Exposed strands, a loop and a neighboring helical surface pose a mixed chemical problem on the penicillinase repressor. Greasy, polar and charged groups lie side by side, and a binder has to compensate for the water it strips from any polar group it covers. Here a nanobody (VHH) was mutated against this target, with each mutant built from the current lead and compared with it. All structures and binding effects, however believable, were computed rather than measured.

Target sequence: MKKYEVTNKELDVLKILWESQKSLTAKDIHTINPDLVLSTIQISLKKLIKKKLIEVKDIVYSGTVLTRSYVPLVSEEAFVIDQYAGLNISVLLSEFLGNSSSEKMSEELEELEEILRQKKRDLQ

Starting nanobody: QLQLVESGGGLVQAGGSLRLSCTASGSADLVGWFRQGPGKEREFVAVIDWSDGRTYYVDSVKGRFTISRDNAKNTLYLQMNSLKSEDTAVYYCAAQDSGGTRYLYWGKGTRVTVSS

Computed backbone of the complex, before any changes:
Amino acid sequence: MKKYEVTNKELDVLKILWESQKSLTAKDIHTINPDLVLSTIQISLKKLIKKKLIEVKDIVYSGTVLTRSYVPLVSEEAFVIDQYAGLNISVLLSEFLGNSSSEKMSEELEELEEILRQKKRDLQ
Amino acid sequence: QLQLVESGGGLVQAGGSLRLSCTASGSADLVGWFRQGPGKEREFVAVIDWSDGRTYYVDSVKGRFTISRDNAKNTLYLQMNSLKSEDTAVYYCAAQDSGGTRYLYWGKGTRVTVSS
Repeated sequence: MKKYEVTNKELDVLKILWESQKSLTAKDIHTINPDLVLSTIQISLKKLIKKKLIEVKDIVYSGTVLTRSYVPLVSEEAFVIDQYAGLNISVLLSEFLGNSSSEKMSEELEELEEILRQKKRDLQ
Repeated sequence: QLQLVESGGGLVQAGGSLRLSCTASGSADLVGWFRQGPGKEREFVAVIDWSDGRTYYVDSVKGRFTISRDNAKNTLYLQMNSLKSEDTAVYYCAAQDSGGTRYLYWGKGTRVTVSS
């Protein structure tokens, strides 16, 4: 059973937050994707807070009005893993590595080996 | 419809203290205080996030005013210390609608007069 359930509009808002390097206001989100109506963004933010997928980061000016800014609480990767129950991690990793450029492959493999070593240690 | 009721205004000498209260009939995202002095536009004073207690103050009151909330009483407070004549105004409690874009809910205000 999925831990995180969101509507398509809520996911659209989440994706904008995941792509951002800084916290965003509702108006910032609308500016980034004007196809999302501001009222839909507001409702989505409220629901995402209730679901504990995002949180309020700060109170900032948006124009002349003080308002909340938001950040994600759950990484995009954690969300994706949750959405696909039964995902075969070995197959997924094999596909990822097979599609990576050879120039970055060595660095990625070293990072993955370090992660695997740490995880094996934690299981002991 | 959120209703906000202010109280605690009055006459106070410069350098004195006063505490304003605002009782809310429900919850909101941001709730705060605005004021309008004689012949001036309404201006922001202080705001608190109802859910986590984060605060923001206009520079002119920073260090003198403290905004706080009592969750059990659904009440917002503004503690005003070291009052100056410039603080004379009608003080309004206001709340943002969901999603934080506008202050749509306003009290009727409470008058604070600081005499020199």

Residues are numbered sequentially along each chain, not by an antibody scheme.

The starting nanobody, the first lead, had no reliable placement on the target, so the residues replaced in D29S/S98G had no assignable contacts. This mutant ranked worse. It shed a negative charge and gained backbone flexibility, but remained unplaced, leaving no contacts to explain the result.

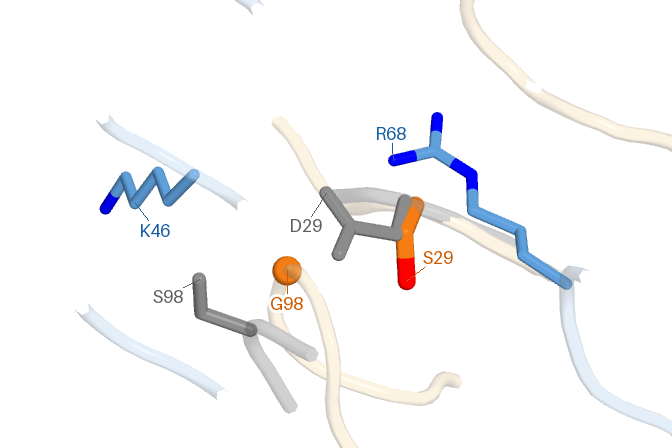
D29S/S98G is shown near target Lys46 and Arg68, with old side chains in gray, new ones in orange and target residues in blue. Here and below, any dashes link polar atoms that lie close in one sampled model; the discussion ignores those that don't recur across predictions.

Q96K/S98A exchanged two neutral polar side chains, neither with a known partner, for a cation and a methyl group. The pair was computed to be unfavorable, and again no dependable binding geometry emerged.

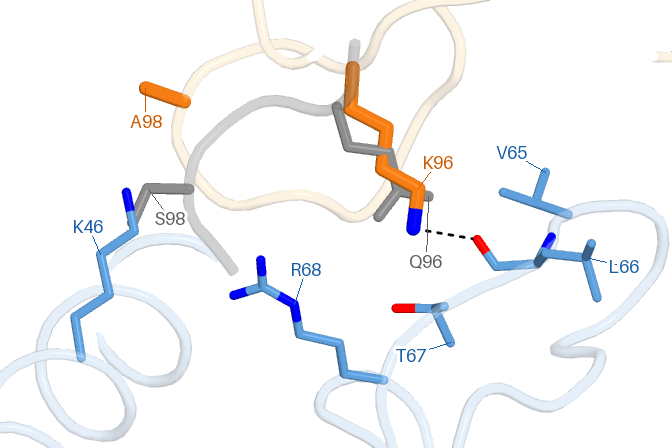
Q96K/S98A is shown with target Lys46 and Val65 through Arg68.

In V47W/R54D, the binder's Val47 became a bulky aromatic and its Arg54 reversed charge, with the original contacts of both unknown. The mutations were predicted to diminish binding. Without a settled complex, the effects of size and charge could not be judged.

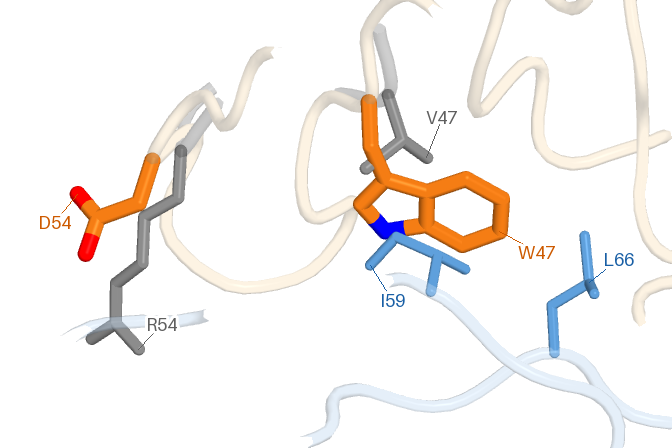
V47W/R54D is shown near target Ile59 and Leu66, with the old binder laid onto the new pose.

Q96N/S98L shortened the amide at binder position 96 and made position 98 hydrophobic, still in a lead with no defined interface. The mutant ranked below the starting design, and its position on the target stayed uncertain.

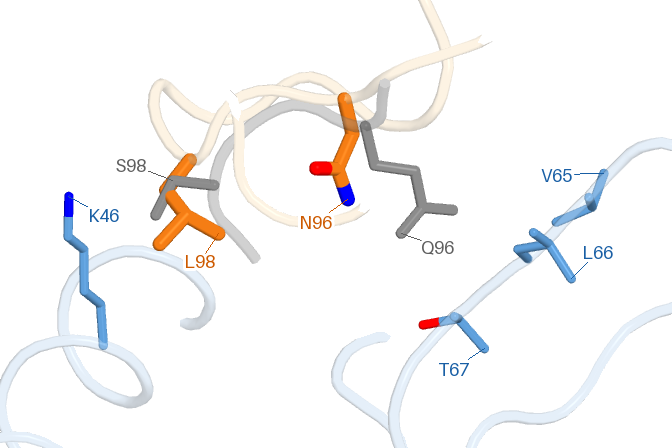
Q96N/S98L appears beside target Lys46, Val65, Leu66 and Thr67.

R54S/Y56H/Q96Y trimmed two side chains of the unplaced lead and enlarged a third. This combination was computed to be unfavorable, and it yielded no trustworthy contacts from which to infer a cause.

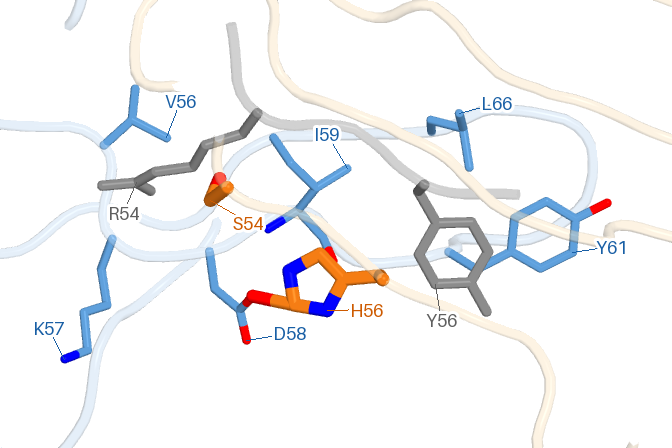
R54S and Y56H are drawn with target Val56 through Ile59, Tyr61 and Leu66.

S98E/R102G added an acid and removed a base in the nanobody's third binding loop, where neither old residue had an established partner. The mutant ranked better and became the current lead, now with a well-defined complex. Its Glu98 formed a salt bridge with target Arg68, hydrogen-bonded to Tyr70, and lay against both as well as Leu45 and Lys46. The binder's Gly102 only grazed target Val65. A more negative loop plausibly suited this basic patch, although the two mutations were not tested separately.

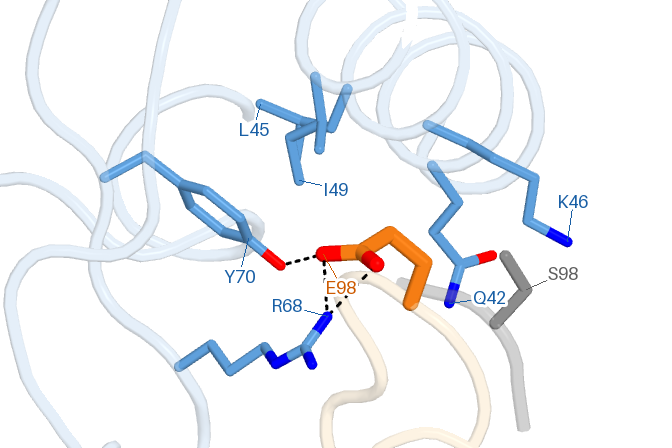
S98E is shown among target Gln42, Leu45, Lys46, Arg68 and Tyr70.

D29Q/Q96Y replaced the binder's Asp29, which was salt-bridged to target Arg68, and its Gln96, which hydrogen-bonded to target Thr67 and the Leu66 backbone. The modelled interface deteriorated, and the nanobody could no longer be placed reliably. Either neutralizing the acid or forcing a ring against the target strand could have been responsible.

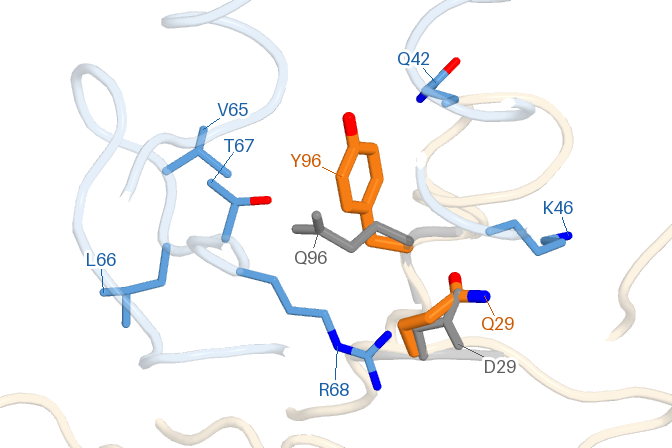
D29Q/Q96Y is laid onto the earlier design's pose near target Leu66, Thr67 and Arg68.

Before L30I/Y56F/G102L, the binder's Leu30 rested on target Ile59, Thr67 and Arg68, its Tyr56 on Tyr61 and Leu66, and its Gly102 lightly on Val65. The set was predicted to diminish binding and left no credible pose. Even conservative mutations alter shape or polarity, since isoleucine branches nearer the backbone and phenylalanine lacks a hydroxyl, but the added bulk at 102 was also a possible cause.

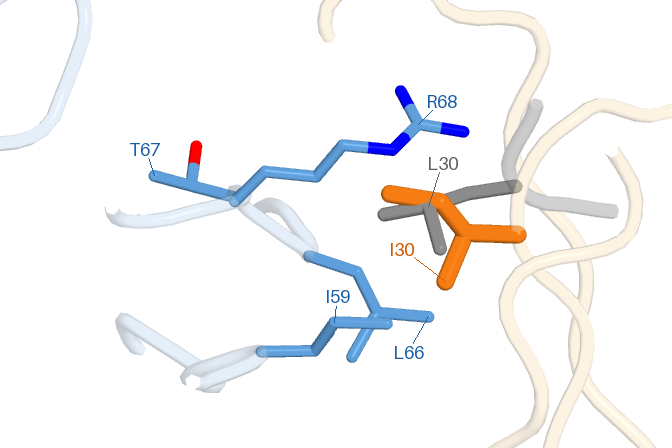
L30I is drawn with target Ile59, Leu66, Thr67 and Arg68.

R54L/E98L made two charged binder residues hydrophobic. Arg54 had paired with target Asp58 and bonded to the Lys57 backbone, while Glu98 had engaged target Arg68 and Tyr70. The mutant ranked worse and lacked a clear binding mode, probably because a leucine side chain can supply neither salt bridges nor hydrogen bonds.

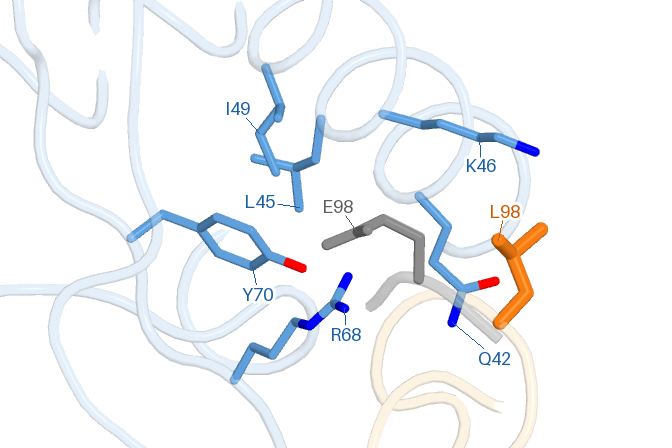
E98L is shown among target Gln42, Lys46, Arg68 and Tyr70.

R54K/E98L/G102R altered the same two salt-bridging residues, keeping a positive charge at 54, and restored arginine where the binder's glycine brushed target Val65. The result was computed to be strongly unfavorable, with no dependable complex. Removing an acid and adding a base near target Arg68 may have turned attraction into repulsion.

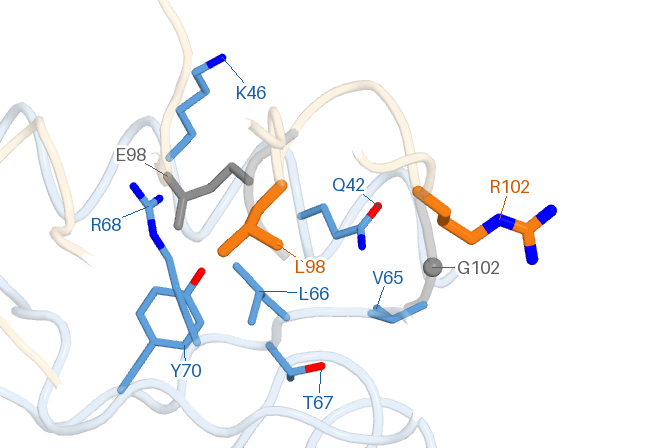
E98L and G102R appear with target Lys46, Val65 through Arg68, and Tyr70.

S51N/T101I changed the binder's Ser51, hydrogen-bonded to target Arg68, and its Thr101, which leaned on target Lys27 and Leu38. The ranking was essentially unchanged, and the current lead was kept. Asn51 only skimmed Arg68, Ile101 retained just Leu38, and the salt bridge from binder Arg54 to target Asp58 disappeared. Those contacts may have contributed little, or their loss may have been offset.

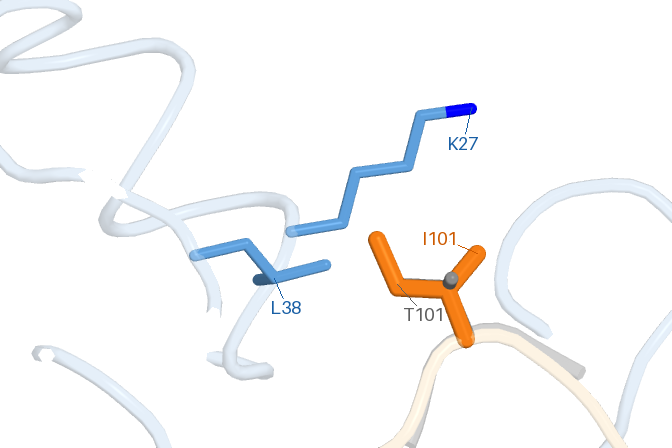
T101I is shown beside target Lys27 and Leu38.

Q96S/L104I shortened the binder glutamine that bonded to target Thr67 and the Leu66 backbone, and reshaped a leucine with no persistent contact. The modelled interface improved, and this mutant became the current lead. In a shifted pose, Ser96 kept the backbone bond and nestled against Leu66. Ile104 met target Tyr61, Thr64, Val65 and Leu66, making a main-chain hydrogen bond with Thr64.

The binder's Leu30 and Phe34 also gained packing, while its Phe44 left target Leu66, its Ser51 lost the bond to Arg68, and its Arg54 lost the bridge to Asp58. A smaller residue at 96 may have let the loop settle onto the hydrophobic surface, though neither mutation was isolated.

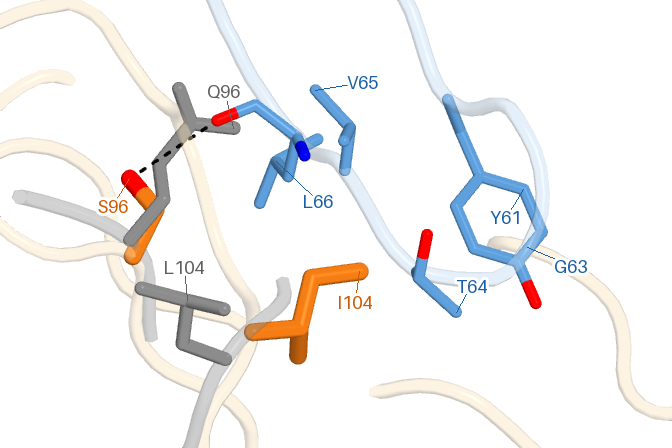
Q96S/L104I is shown with target Tyr61 and Gly63 through Leu66, with the old binder laid onto the new pose.

L30I/Y56L/G99F involved the binder's Leu30, seated on target Ile59 and Leu66 through Arg68, its Tyr56, lying over Asp58 and Ile59, and its Gly99, just reaching Gln42. The mutant ranked worse. Ile30 kept the same partners and Phe99 pressed against target Gln42 and Lys46, but Leu56 made only glancing contacts. Amid other rearrangements, binder Ile104 lost its main-chain bond to target Thr64. The new packing apparently did not repay these losses.

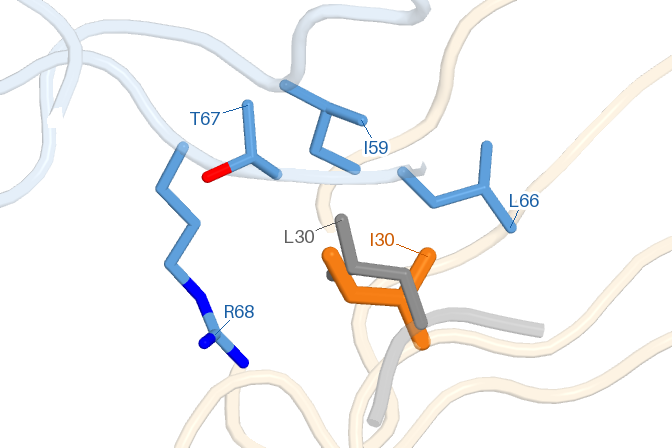
L30I appears against target Ile59, Leu66, Thr67 and Arg68.

D52N/D97R/T101G replaced two binder aspartates without stable target contacts and a threonine that brushed target Leu38 and Val65. These mutations were predicted to boost binding and were carried forward. Asn52 and Arg97 still had no steady partner, and Gly101 remained marginal. Elsewhere, binder Glu98 gained a hydrogen bond to target Gln42, while binder Phe34 and Trp106 lost some packing. The direct contacts did not explain the gain, which may have reflected a change in loop shape.

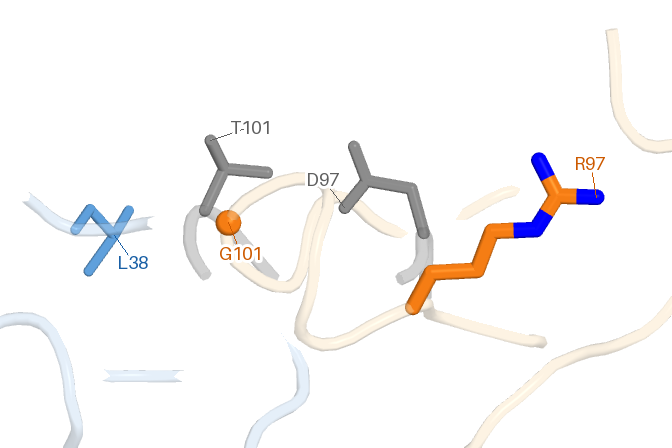
T101G and D97R are drawn with target Leu38.

R54M/G101F removed the binder arginine that now bonded to the backbone of target Val56 and Lys57, and put a ring where glycine skimmed target Leu38 and Val65. The modelled interface deteriorated sharply. Phe101 lay against target Leu38 and Gln42, but Met54 found no lasting partner, and the binder's Asp29, Phe44 and Ser96 each lost an interaction. Methionine cannot replace arginine's hydrogen-bond donors, and the ring may also have displaced the loop.

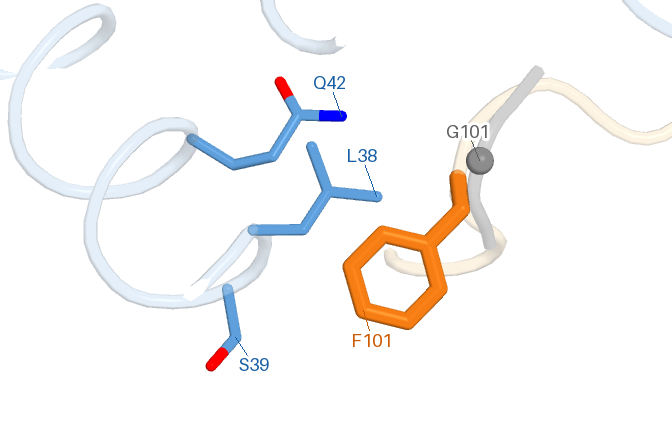
G101F is shown beside target Leu38, Ser39 and Gln42.

S51D/G99E/I104L introduced two acids and restored the original leucine at 104. In the current lead, Ser51 was again hydrogen-bonded to target Arg68, Gly99 grazed target Gln42, and Ile104 lay along target Thr64 through Leu66. The combination was computed to be favorable and became the current lead. Asp51 formed a salt bridge with Arg68, Glu99 stayed peripheral, and Leu104 added target Tyr61 while keeping the main-chain bond to Thr64. Better charge pairing and broader hydrophobic contact were both plausible contributors.

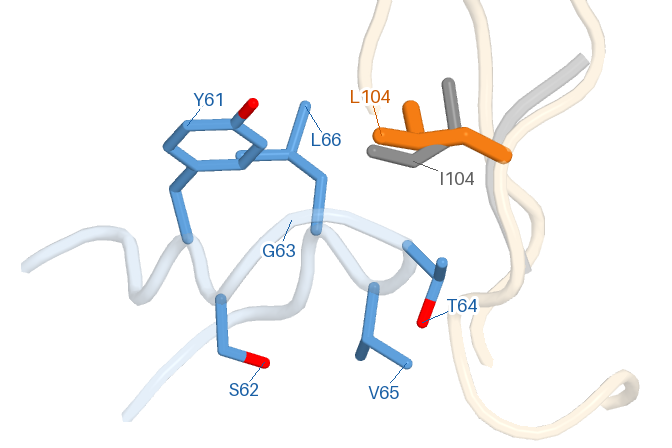
I104L is drawn with target Tyr61 through Leu66.

D49W/E98R/G102L changed the binder's Asp49, salt-bridged to target Arg68, and its Glu98, now hydrogen-bonded to target Gln42, Thr67 and the Arg68 backbone. It also replaced Gly102, whose main chain paired with that of target Leu66. The mutant ranked far worse, and no reliable complex remained. Stripping two acids from around an arginine while adding a cation probably spoiled the charge match, and leucine may have hindered the backbone pairing.

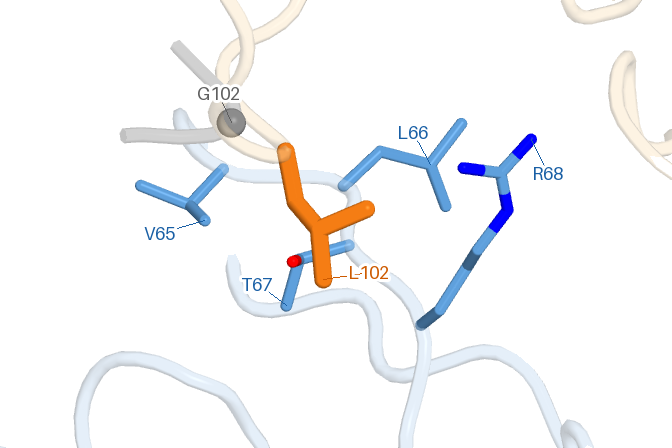
G102L is laid onto the earlier design's pose beside target Val65 through Arg68.

D51K/R54Y/E98T altered the binder's Asp51, paired with target Arg68, its Arg54, bonded to the Lys57 backbone, and its Glu98, linked to Gln42, Thr67 and Arg68. The mutations were predicted to diminish binding greatly. None of the new residues held a steady contact, and the binder's Asp29, Val47 and Ser96 also lost interactions. Lysine was probably repelled by Arg68, while threonine likely lacked glutamate's reach.

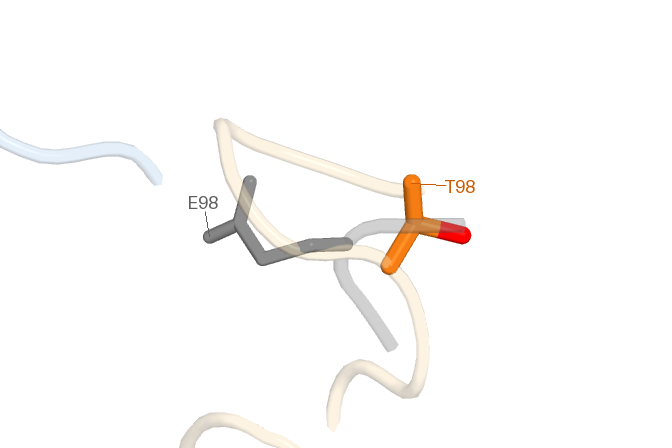
E98T is shown with the old binder laid onto the new pose and no target residue close enough to draw.

The best design overall carried S51D/D52N/Q96S/D97R/S98E/G99E/T101G/R102G. It ranked far better than the start and had a confidently predicted interface.

Final nanobody: QLQLVESGGGLVQAGGSLRLSCTASGSADLVGWFRQGPGKEREFVAVIDWDNGRTYYVDSVKGRFTISRDNAKNTLYLQMNSLKSEDTAVYYCAASREEGGGYLYWGKGTRVTVSS

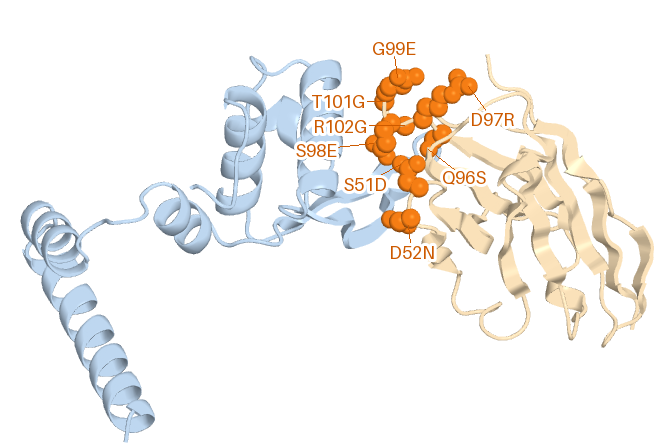
The whole final complex is shown with the target in pale blue, the binder in pale orange and side chains that differ from the start as orange spheres.

The predictions favored a binder that surrounded target Arg68 with acids. Aspartates at binder positions 29, 49 and 51 supplied salt bridges, while Glu98 reached target Gln42, Thr67 and the Arg68 backbone. Alongside them, the binder's Leu30, Phe34, Phe44, Val47, Tyr56 and Leu104 covered target Ile59, Tyr61 and Leu66 with aliphatic and aromatic surface, and its Tyr103 rested on target Val65.

They also favored hydrogen bonds to the target's backbone, made by an arginine at binder position 54, a small serine at 96, and the main chains of Gly102 and Leu104. The changes to avoid were removing or reversing the acids around target Arg68, replacing binder Arg54, and placing a ring at 96 or 101 or a large side chain at 102. Because mutations always came in groups, the support for this overall pattern was firmer than that for any single residue.